Interviewer: The target is the ferric uptake regulation protein from a Gammaproteobacteria bacterium: MIDLVYIAILKANRLRPTTVRLAVLSVMSDYEEGTHFTIEKIFDDLISSGVRKSVGSIYRTLKEFEDSGIVIRHQFDSIGTVYESNTGPDHDHTVCVVCGKIKEFYKPEFDSLRKEVVSESKGRLIKHTQTLYVMCEDCL

The starting antibody Fv has heavy (HC) and light (LC) chains, each numbered sequentially: VH: QVQLKESGPGLVAPSQSLSITCTVSGFSLTDYHVNWIRQPPGKGLEWLGMIFKNGDTAYNSALKSRLSITKDNSKSQVFLKMNSLQTDDTARYYCARSRSRGLRVLLFDYWGQGTLVTVSA VL: DIQMTQTTSSLSASLGDRVTISCRASHDVRKDVNWYQQKPDGTLKLLIYYASKLQSGVPSRFSGSGSGTDYSLTISNLEQEDVATYFCQQSRRLPPTFGGGTKLEIK

The two are predicted to dock like this:
Amino acid sequence: MIDLVYIAILKANRLRPTTVRLAVLSVMSDYEEGTHFTIEKIFDDLISSGVRKSVGSIYRTLKEFEDSGIVIRHQFDSIGTVYESNTGPDHDHTVCVVCGKIKEFYKPEFDSLRKEVVSESKGRLIKHTQTLYVMCEDCL
Amino acid sequence: QVQLKESGPGLVAPSQSLSITCTVSGFSLTDYHVNWIRQPPGKGLEWLGMIFKNGDTAYNSALKSRLSITKDNSKSQVFLKMNSLQTDDTARYYCARSRSRGLRVLLFDYWGQGTLVTVSA
Amino acid sequence: DIQMTQTTSSLSASLGDRVTISCRASHDVRKDVNWYQQKPDGTLKLLIYYASKLQSGVPSRFSGSGSGTDYSLTISNLEQEDVATYFCQQSRRLPPTFGGGTKLEIK
């Protein structure tokens, strides 16, 4: 069932509520917040829900959602391109170089240091990204 | 500092129209959605409707025929109009901001203080 | 519409206590549950979103949990300023709906 809220979200971002856009939103809405997903995961979950859309159309949809701020796209070494819903405060990531496990973290001490560095440059912070590549506990 | 403040008439006669203004500061109406919620005395909260950052609206279907939500982005104001008031429309009326990013646009992160509207002869 | 039910309408506890307020949805809301505090003067504040995430500026003695249809708000180390009515709200579907509220008093 397509919830009217997804139609409203798309229209508010100047996107016509096409069947592929609504289907991708519906699948994403079932993910736990903070889930990182690939195009392949969206494709598989669409099939499981009885919807068949090409990988190319899903890619274009996710690019439109990235441009609109509905999703965040990450490029992580060793695991490639993943996406997440753009719903929470800024956070940083660890990535296991062996198994590819992604964990989110937030340390206010890093935030304070970044603000200090930006203040010294007399600029304004627009965006930061921080990824720590690790070997996770399970892979030690 | 994010703030929202409602300004309304206080007392309104039955069958008349209600107009309430929500004045916002600390954020732009082009970046966030604004919602109207009411609470009758001694009762719970009821969502009335919202205006999206792009100016589109959504209304509670039970009240849709009587509601109009508009805004003026340059004045940082959102307007609620409700027609054909009855005594059971007596309530505290709130405006609340909701998040415009992601999927979860029905999260009310900042609220106004609310304004009491009494509908009485 | 998705019904949100708070079966406990009022609750009395002592300073320093740990209290838990329950909320049940009529349908699976997939953790799209938020908690609000309404002070006696009528002012409302977001405490918890997405079932368990703490809003910026909210004391860590507030926590949330749950999944599916069953959710709860926990206040540990109760303080006098916590005297309020607490509402759950689902943000999964239009219209967003609220529980009936749980009024917390300190004896």

Designer: Every structure and binding outcome here comes from prediction, not measurement.

Interviewer: What happens with HC V105N and LC R92L?

Designer: The pair is predicted to be severely damaging, and the parent stays. In the parent, HC Val105 rests against target Ile9, while LC Arg92 forms a salt bridge with target Asp30 and a hydrogen bond to the Ser29 backbone. The variant has no reliable placement. Making a hydrophobic contact polar could hurt, as could removing a paired charge.

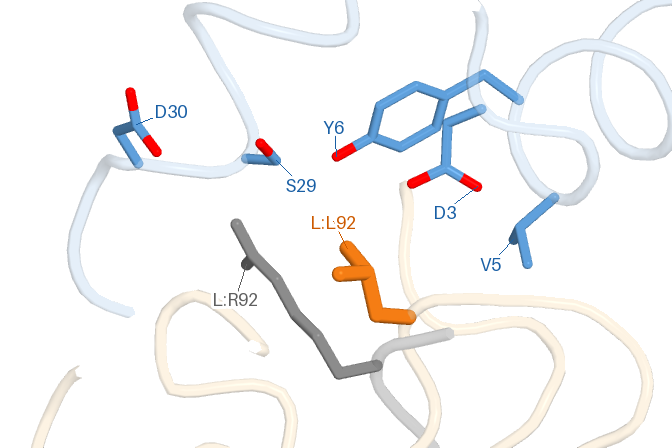
LC R92L near target Asp3, Ser29 and Asp30, with the old side chain gray, the new one orange and target residues blue. Throughout, dashed lines are the polar contacts of just the one model drawn; some don't hold up in repeat predictions, and the text doesn't count them.

Interviewer: And HC K53S with HC V105I?

Designer: These are predicted to be tolerated, with no real gain, so neither is kept. HC Ile105 reaches target Ala8 and Ala12 as well as Ile9. HC Ser53, however, loses lysine's hydrogen bond to target Asn13 and only grazes Arg14. A gain and a loss may be cancelling.

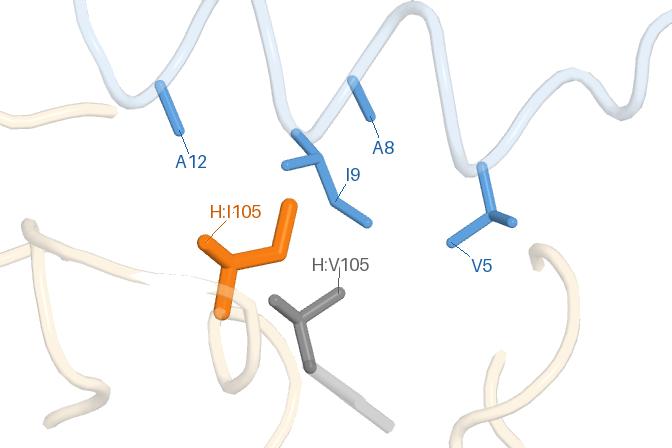
HC V105I beside target Val5, Ala8, Ile9 and Ala12.

Interviewer: How about LC Y50R and LC R93E?

Designer: That step is predicted to be highly damaging and is dropped. LC Tyr50 lies against target Glu32 and Glu33, and LC Arg93 pairs with target Asp3. No dependable structure emerges for the variant. Glutamate would plausibly repel that aspartate, though losing the tyrosine ring may matter too.

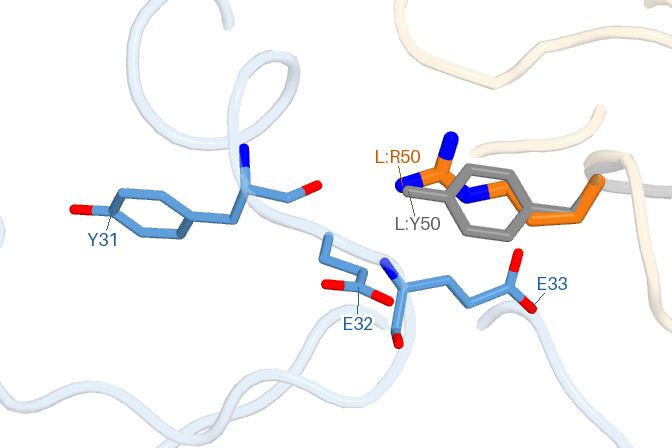
LC Y50R, overlaid on the parent's pose, with target Tyr31, Glu32 and Glu33.

Interviewer: What do HC R104F and LC Y50F do?

Designer: They are strongly damaging in the prediction, so the parent stands. HC Arg104 only brushes target Tyr31, Glu33 and Thr87, while LC Tyr50 hydrogen-bonds to the target's Glu33 backbone. The swaps remove a charge and a hydroxyl, but the variant cannot be placed reliably, and I cannot separate their effects.

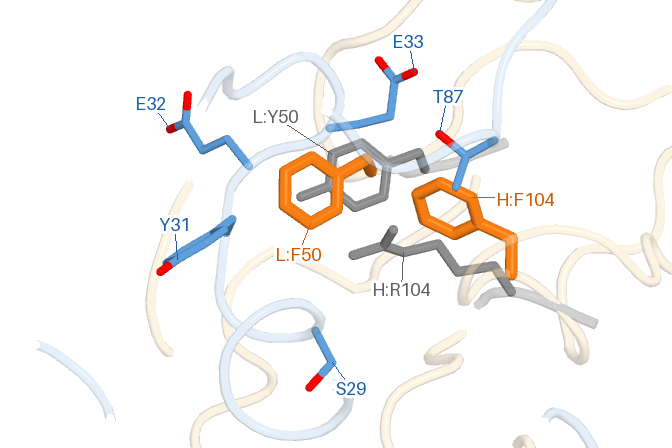
LC Y50F and HC R104F near target Tyr31, Glu32, Glu33 and Thr87.

Interviewer: And HC R104Y alone?

Designer: It is predicted to be very damaging in this parent and is discarded. The modelled complex becomes uncertain, which arginine's faint contacts do not explain. Its charge may help in this pose, near the target's acidic Glu33.

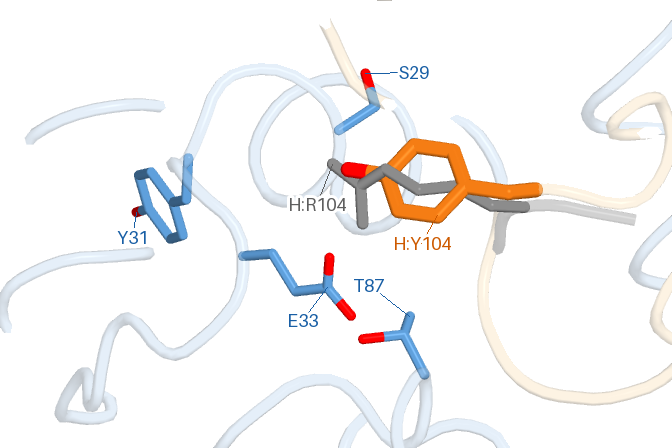
HC R104Y with target Ser29, Tyr31, Glu33 and Thr87.

Interviewer: What about HC K53W with LC K53V?

Designer: This pair is predicted to be greatly advantageous and becomes the parent. HC Trp53 trades lysine's bond to target Asn13 for one to the Lys11 backbone, and lies against Arg14. LC Val53 meets target Pro89, where lysine touched Glu33.

The whole pose shifts. HC Asp31 gains a salt bridge with target Arg14, and HC Thr30 and His33 gain hydrogen bonds, while HC Asn54 and Arg99 lose theirs. An aromatic ring suits arginine's flat face, and valine suits nonpolar proline, so either swap could contribute.

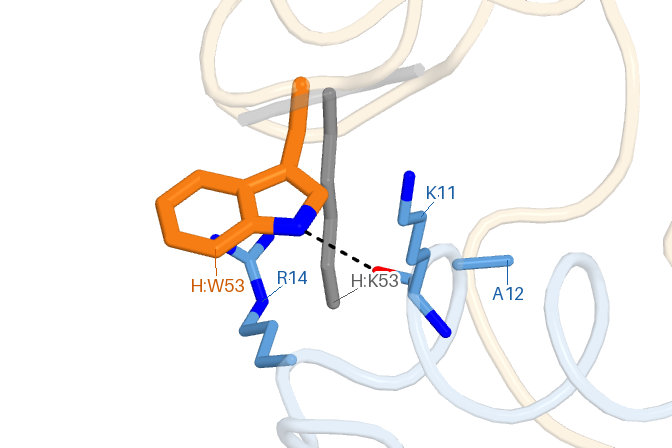
HC K53W near target Lys11, Ala12 and Arg14, with the preceding binder overlaid on the variant's pose.

Interviewer: How do LC R30H and LC L94F fare?

Designer: The prediction marks them as severely damaging, and both are dropped. LC Arg30 hydrogen-bonds to the backbone of target Ser29, Asp30 and Tyr31, and LC Leu94 touches target Leu4. Histidine may be too short, or phenylalanine too bulky, but the variant has no trustworthy pose to check.

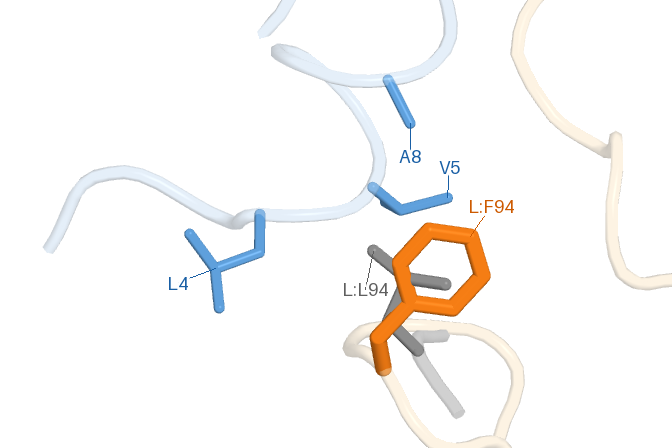
LC L94F beside target Leu4, Val5 and Ala8.

Interviewer: And LC R30H with HC L103I?

Designer: That is predicted to be damaging, so the parent is unchanged. HC Ile103 keeps leucine's contacts with target Ile9 and Ile70 and adds Thr87. LC His30 loses arginine's backbone bonds and scarcely reaches target Ser29 and Asp30. LC Tyr50 also loses contacts. I suspect the histidine, although this pair does not isolate it.

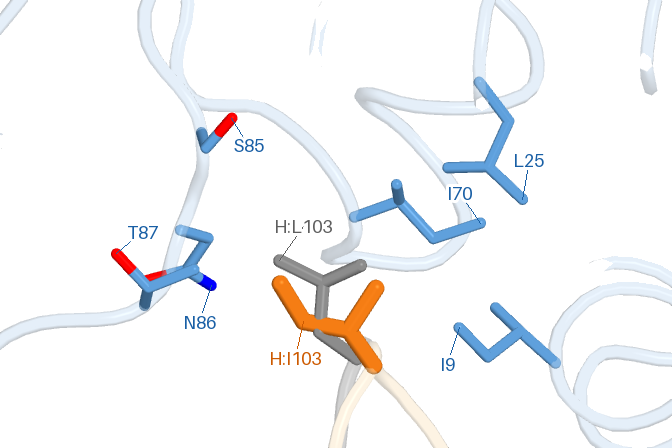
HC L103I among target Ile9, Leu25, Ile70 and Thr87.

Interviewer: What comes of HC G102L with HC R104Y?

Designer: A heavily damaging effect is predicted, and the pair is set aside. The HC Gly102 backbone bonds to target Asn13 and Ser68, while HC Arg104 now touches target Thr87 and bonds to its backbone. The variant finds no convincing fit. Glycine's close approach may leave no room for leucine.

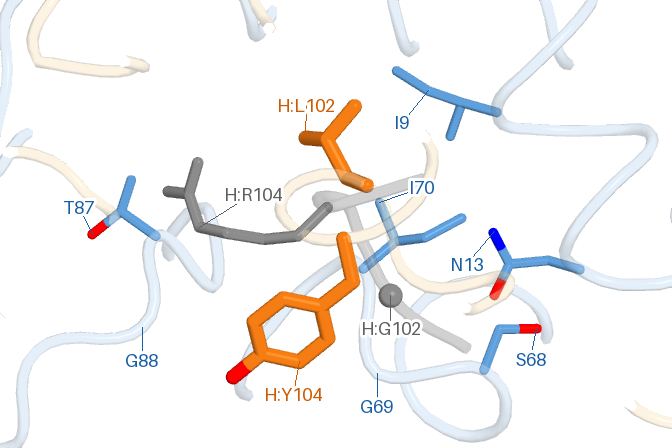
HC G102L and R104Y, overlaid on the parent's pose, near target Asn13, Ser68, Thr87 and Gly88.

Interviewer: What about HC F52I and LC L94M?

Designer: Together they are predicted to be tolerated, leaving the parent in place. HC Ile52 still touches target Lys11 but loses the ring's contacts with Ala8 and Ala12, while HC Trp53 picks up target Ala12. The flexible LC Met94 reaches target Val5 as well as Leu4. These nonpolar gains and losses may balance.

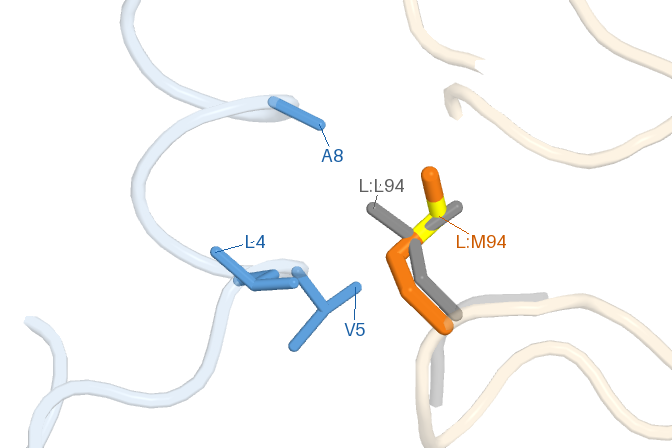
LC L94M beside target Leu4, Val5 and Ala8.

Interviewer: And HC R104Y alone, on the current parent?

Designer: Here it is predicted to be advantageous, and it is carried forward. Tyrosine still lies against target Thr87, but its hydrogen bond goes to the Gly88 backbone. LC Tyr50 and Val53 also settle against target Gly88. The same swap hurts the starting design, so its value probably depends on the shifted pose. It also points to HC G102L as the trouble when the two are paired.

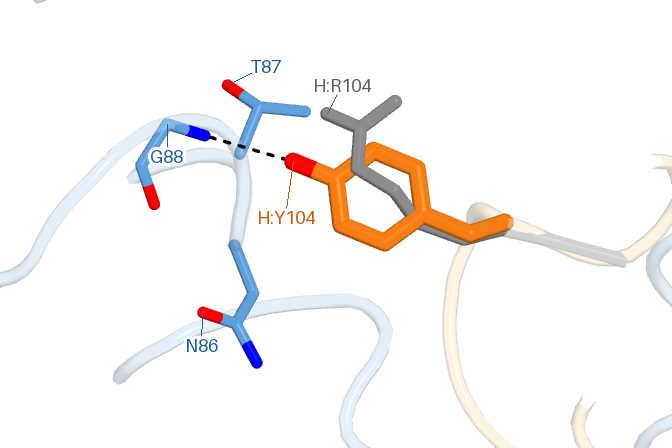
HC R104Y with target Asn86, Thr87 and Gly88.

Interviewer: How do HC T30Y and HC F52I fare?

Designer: The step is predicted to be tolerated, without benefit, and is not kept. HC Tyr30 retains threonine's hydrogen bond to target Arg14, which uses the binder's backbone, and also rests against that arginine. HC Ile52 again gives up target Ala8 and Ala12, perhaps offsetting the added contact.

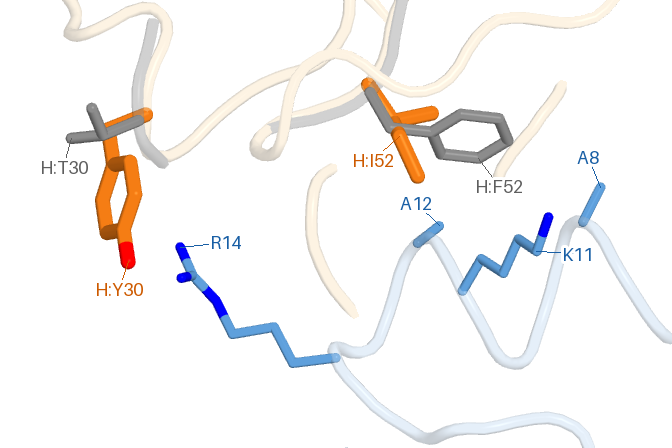
HC F52I and T30Y near target Ala8, Lys11, Ala12 and Arg14.

Interviewer: And HC W53F with LC S91G?

Designer: This combination is damaging in the prediction, so the parent stays. HC Phe53 still lies against target Arg14, but lacks tryptophan's ring NH and loses the bond to the target's Lys11 backbone. LC position 91 only skims target Val5 either way, while LC Tyr50 loses contact with target Glu33 and Gly88. The missing bond is a plausible cause, though glycine could also loosen its loop.

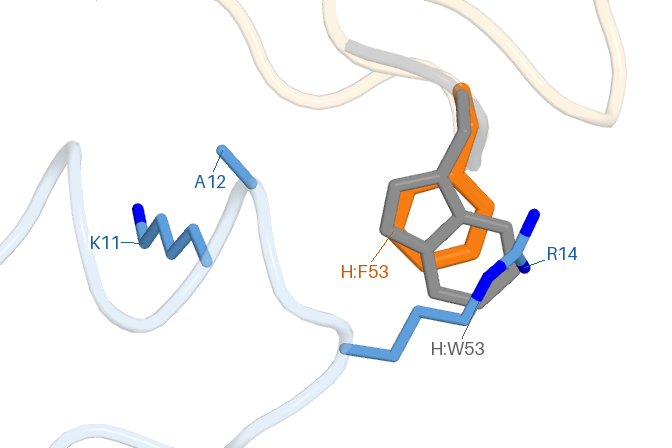
HC W53F with target Lys11, Ala12 and Arg14.

Interviewer: What do HC R99G and HC V105I do?

Designer: They are predicted to be advantageous, and both are kept. HC Ile105 adds target Ala8 to valine's contacts with Ile9 and Ala12, and HC Leu103 gains target Thr87. Isoleucine's extra carbon probably covers the nonpolar helix face better. Neither arginine nor glycine at HC position 99 holds a lasting target contact, so any contribution there may come through charge or loop shape.

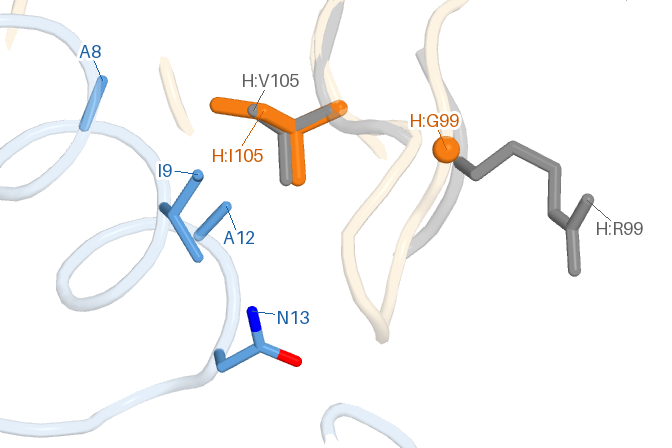
HC V105I and R99G near target Ala8, Ile9, Ala12 and Asn13.

Interviewer: Which design is best overall?

Designer: The one carrying HC K53W, R99G, R104Y and V105I with LC K53V. It has a confidently modelled interface and is predicted to bind far better than the start: VH: QVQLKESGPGLVAPSQSLSITCTVSGFSLTDYHVNWIRQPPGKGLEWLGMIFWNGDTAYNSALKSRLSITKDNSKSQVFLKMNSLQTDDTARYYCARSGSRGLYILLFDYWGQGTLVTVSA VL: DIQMTQTTSSLSASLGDRVTISCRASHDVRKDVNWYQQKPDGTLKLLIYYASVLQSGVPSRFSGSGSGTDYSLTISNLEQEDVATYFCQQSRRLPPTFGGGTKLEIK

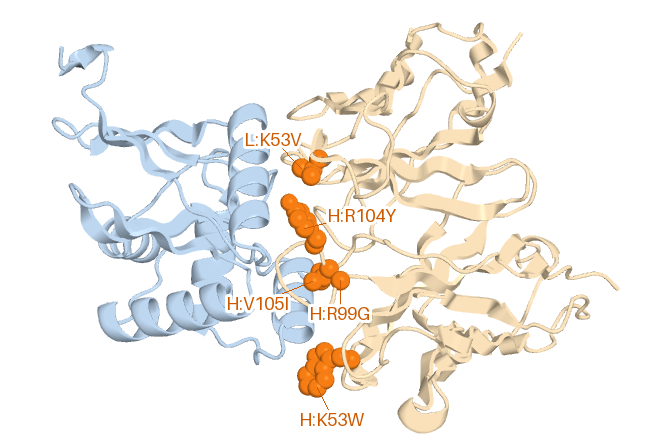
The final complex, with the target pale blue, the binder pale orange and side chains that differ from the start as orange spheres.

Interviewer: So what does this target want from a binder?

Designer: The predictions favor nonpolar side chains along the target helix bearing Leu4, Val5, Ala8, Ile9 and Ala12, supplied by HC Phe52, Leu103 and Ile105 and LC Leu94. Beside target Arg14, they favor the acidic HC Asp31 and a ring that can donate a hydrogen bond, HC Trp53. HC Tyr104, LC Tyr50 and LC Val53 cover the target loop from Thr87 to Pro89. Target Asp3, Asp30 and Glu33 suit long, positive partners, here LC Arg30, Lys31, Arg92 and Arg93.

The predictions argue against bulk at HC Gly102 and against replacing LC Tyr50 or those LC arginines, although that evidence comes from paired swaps. They favor tyrosine at HC position 104 only once the pose has shifted.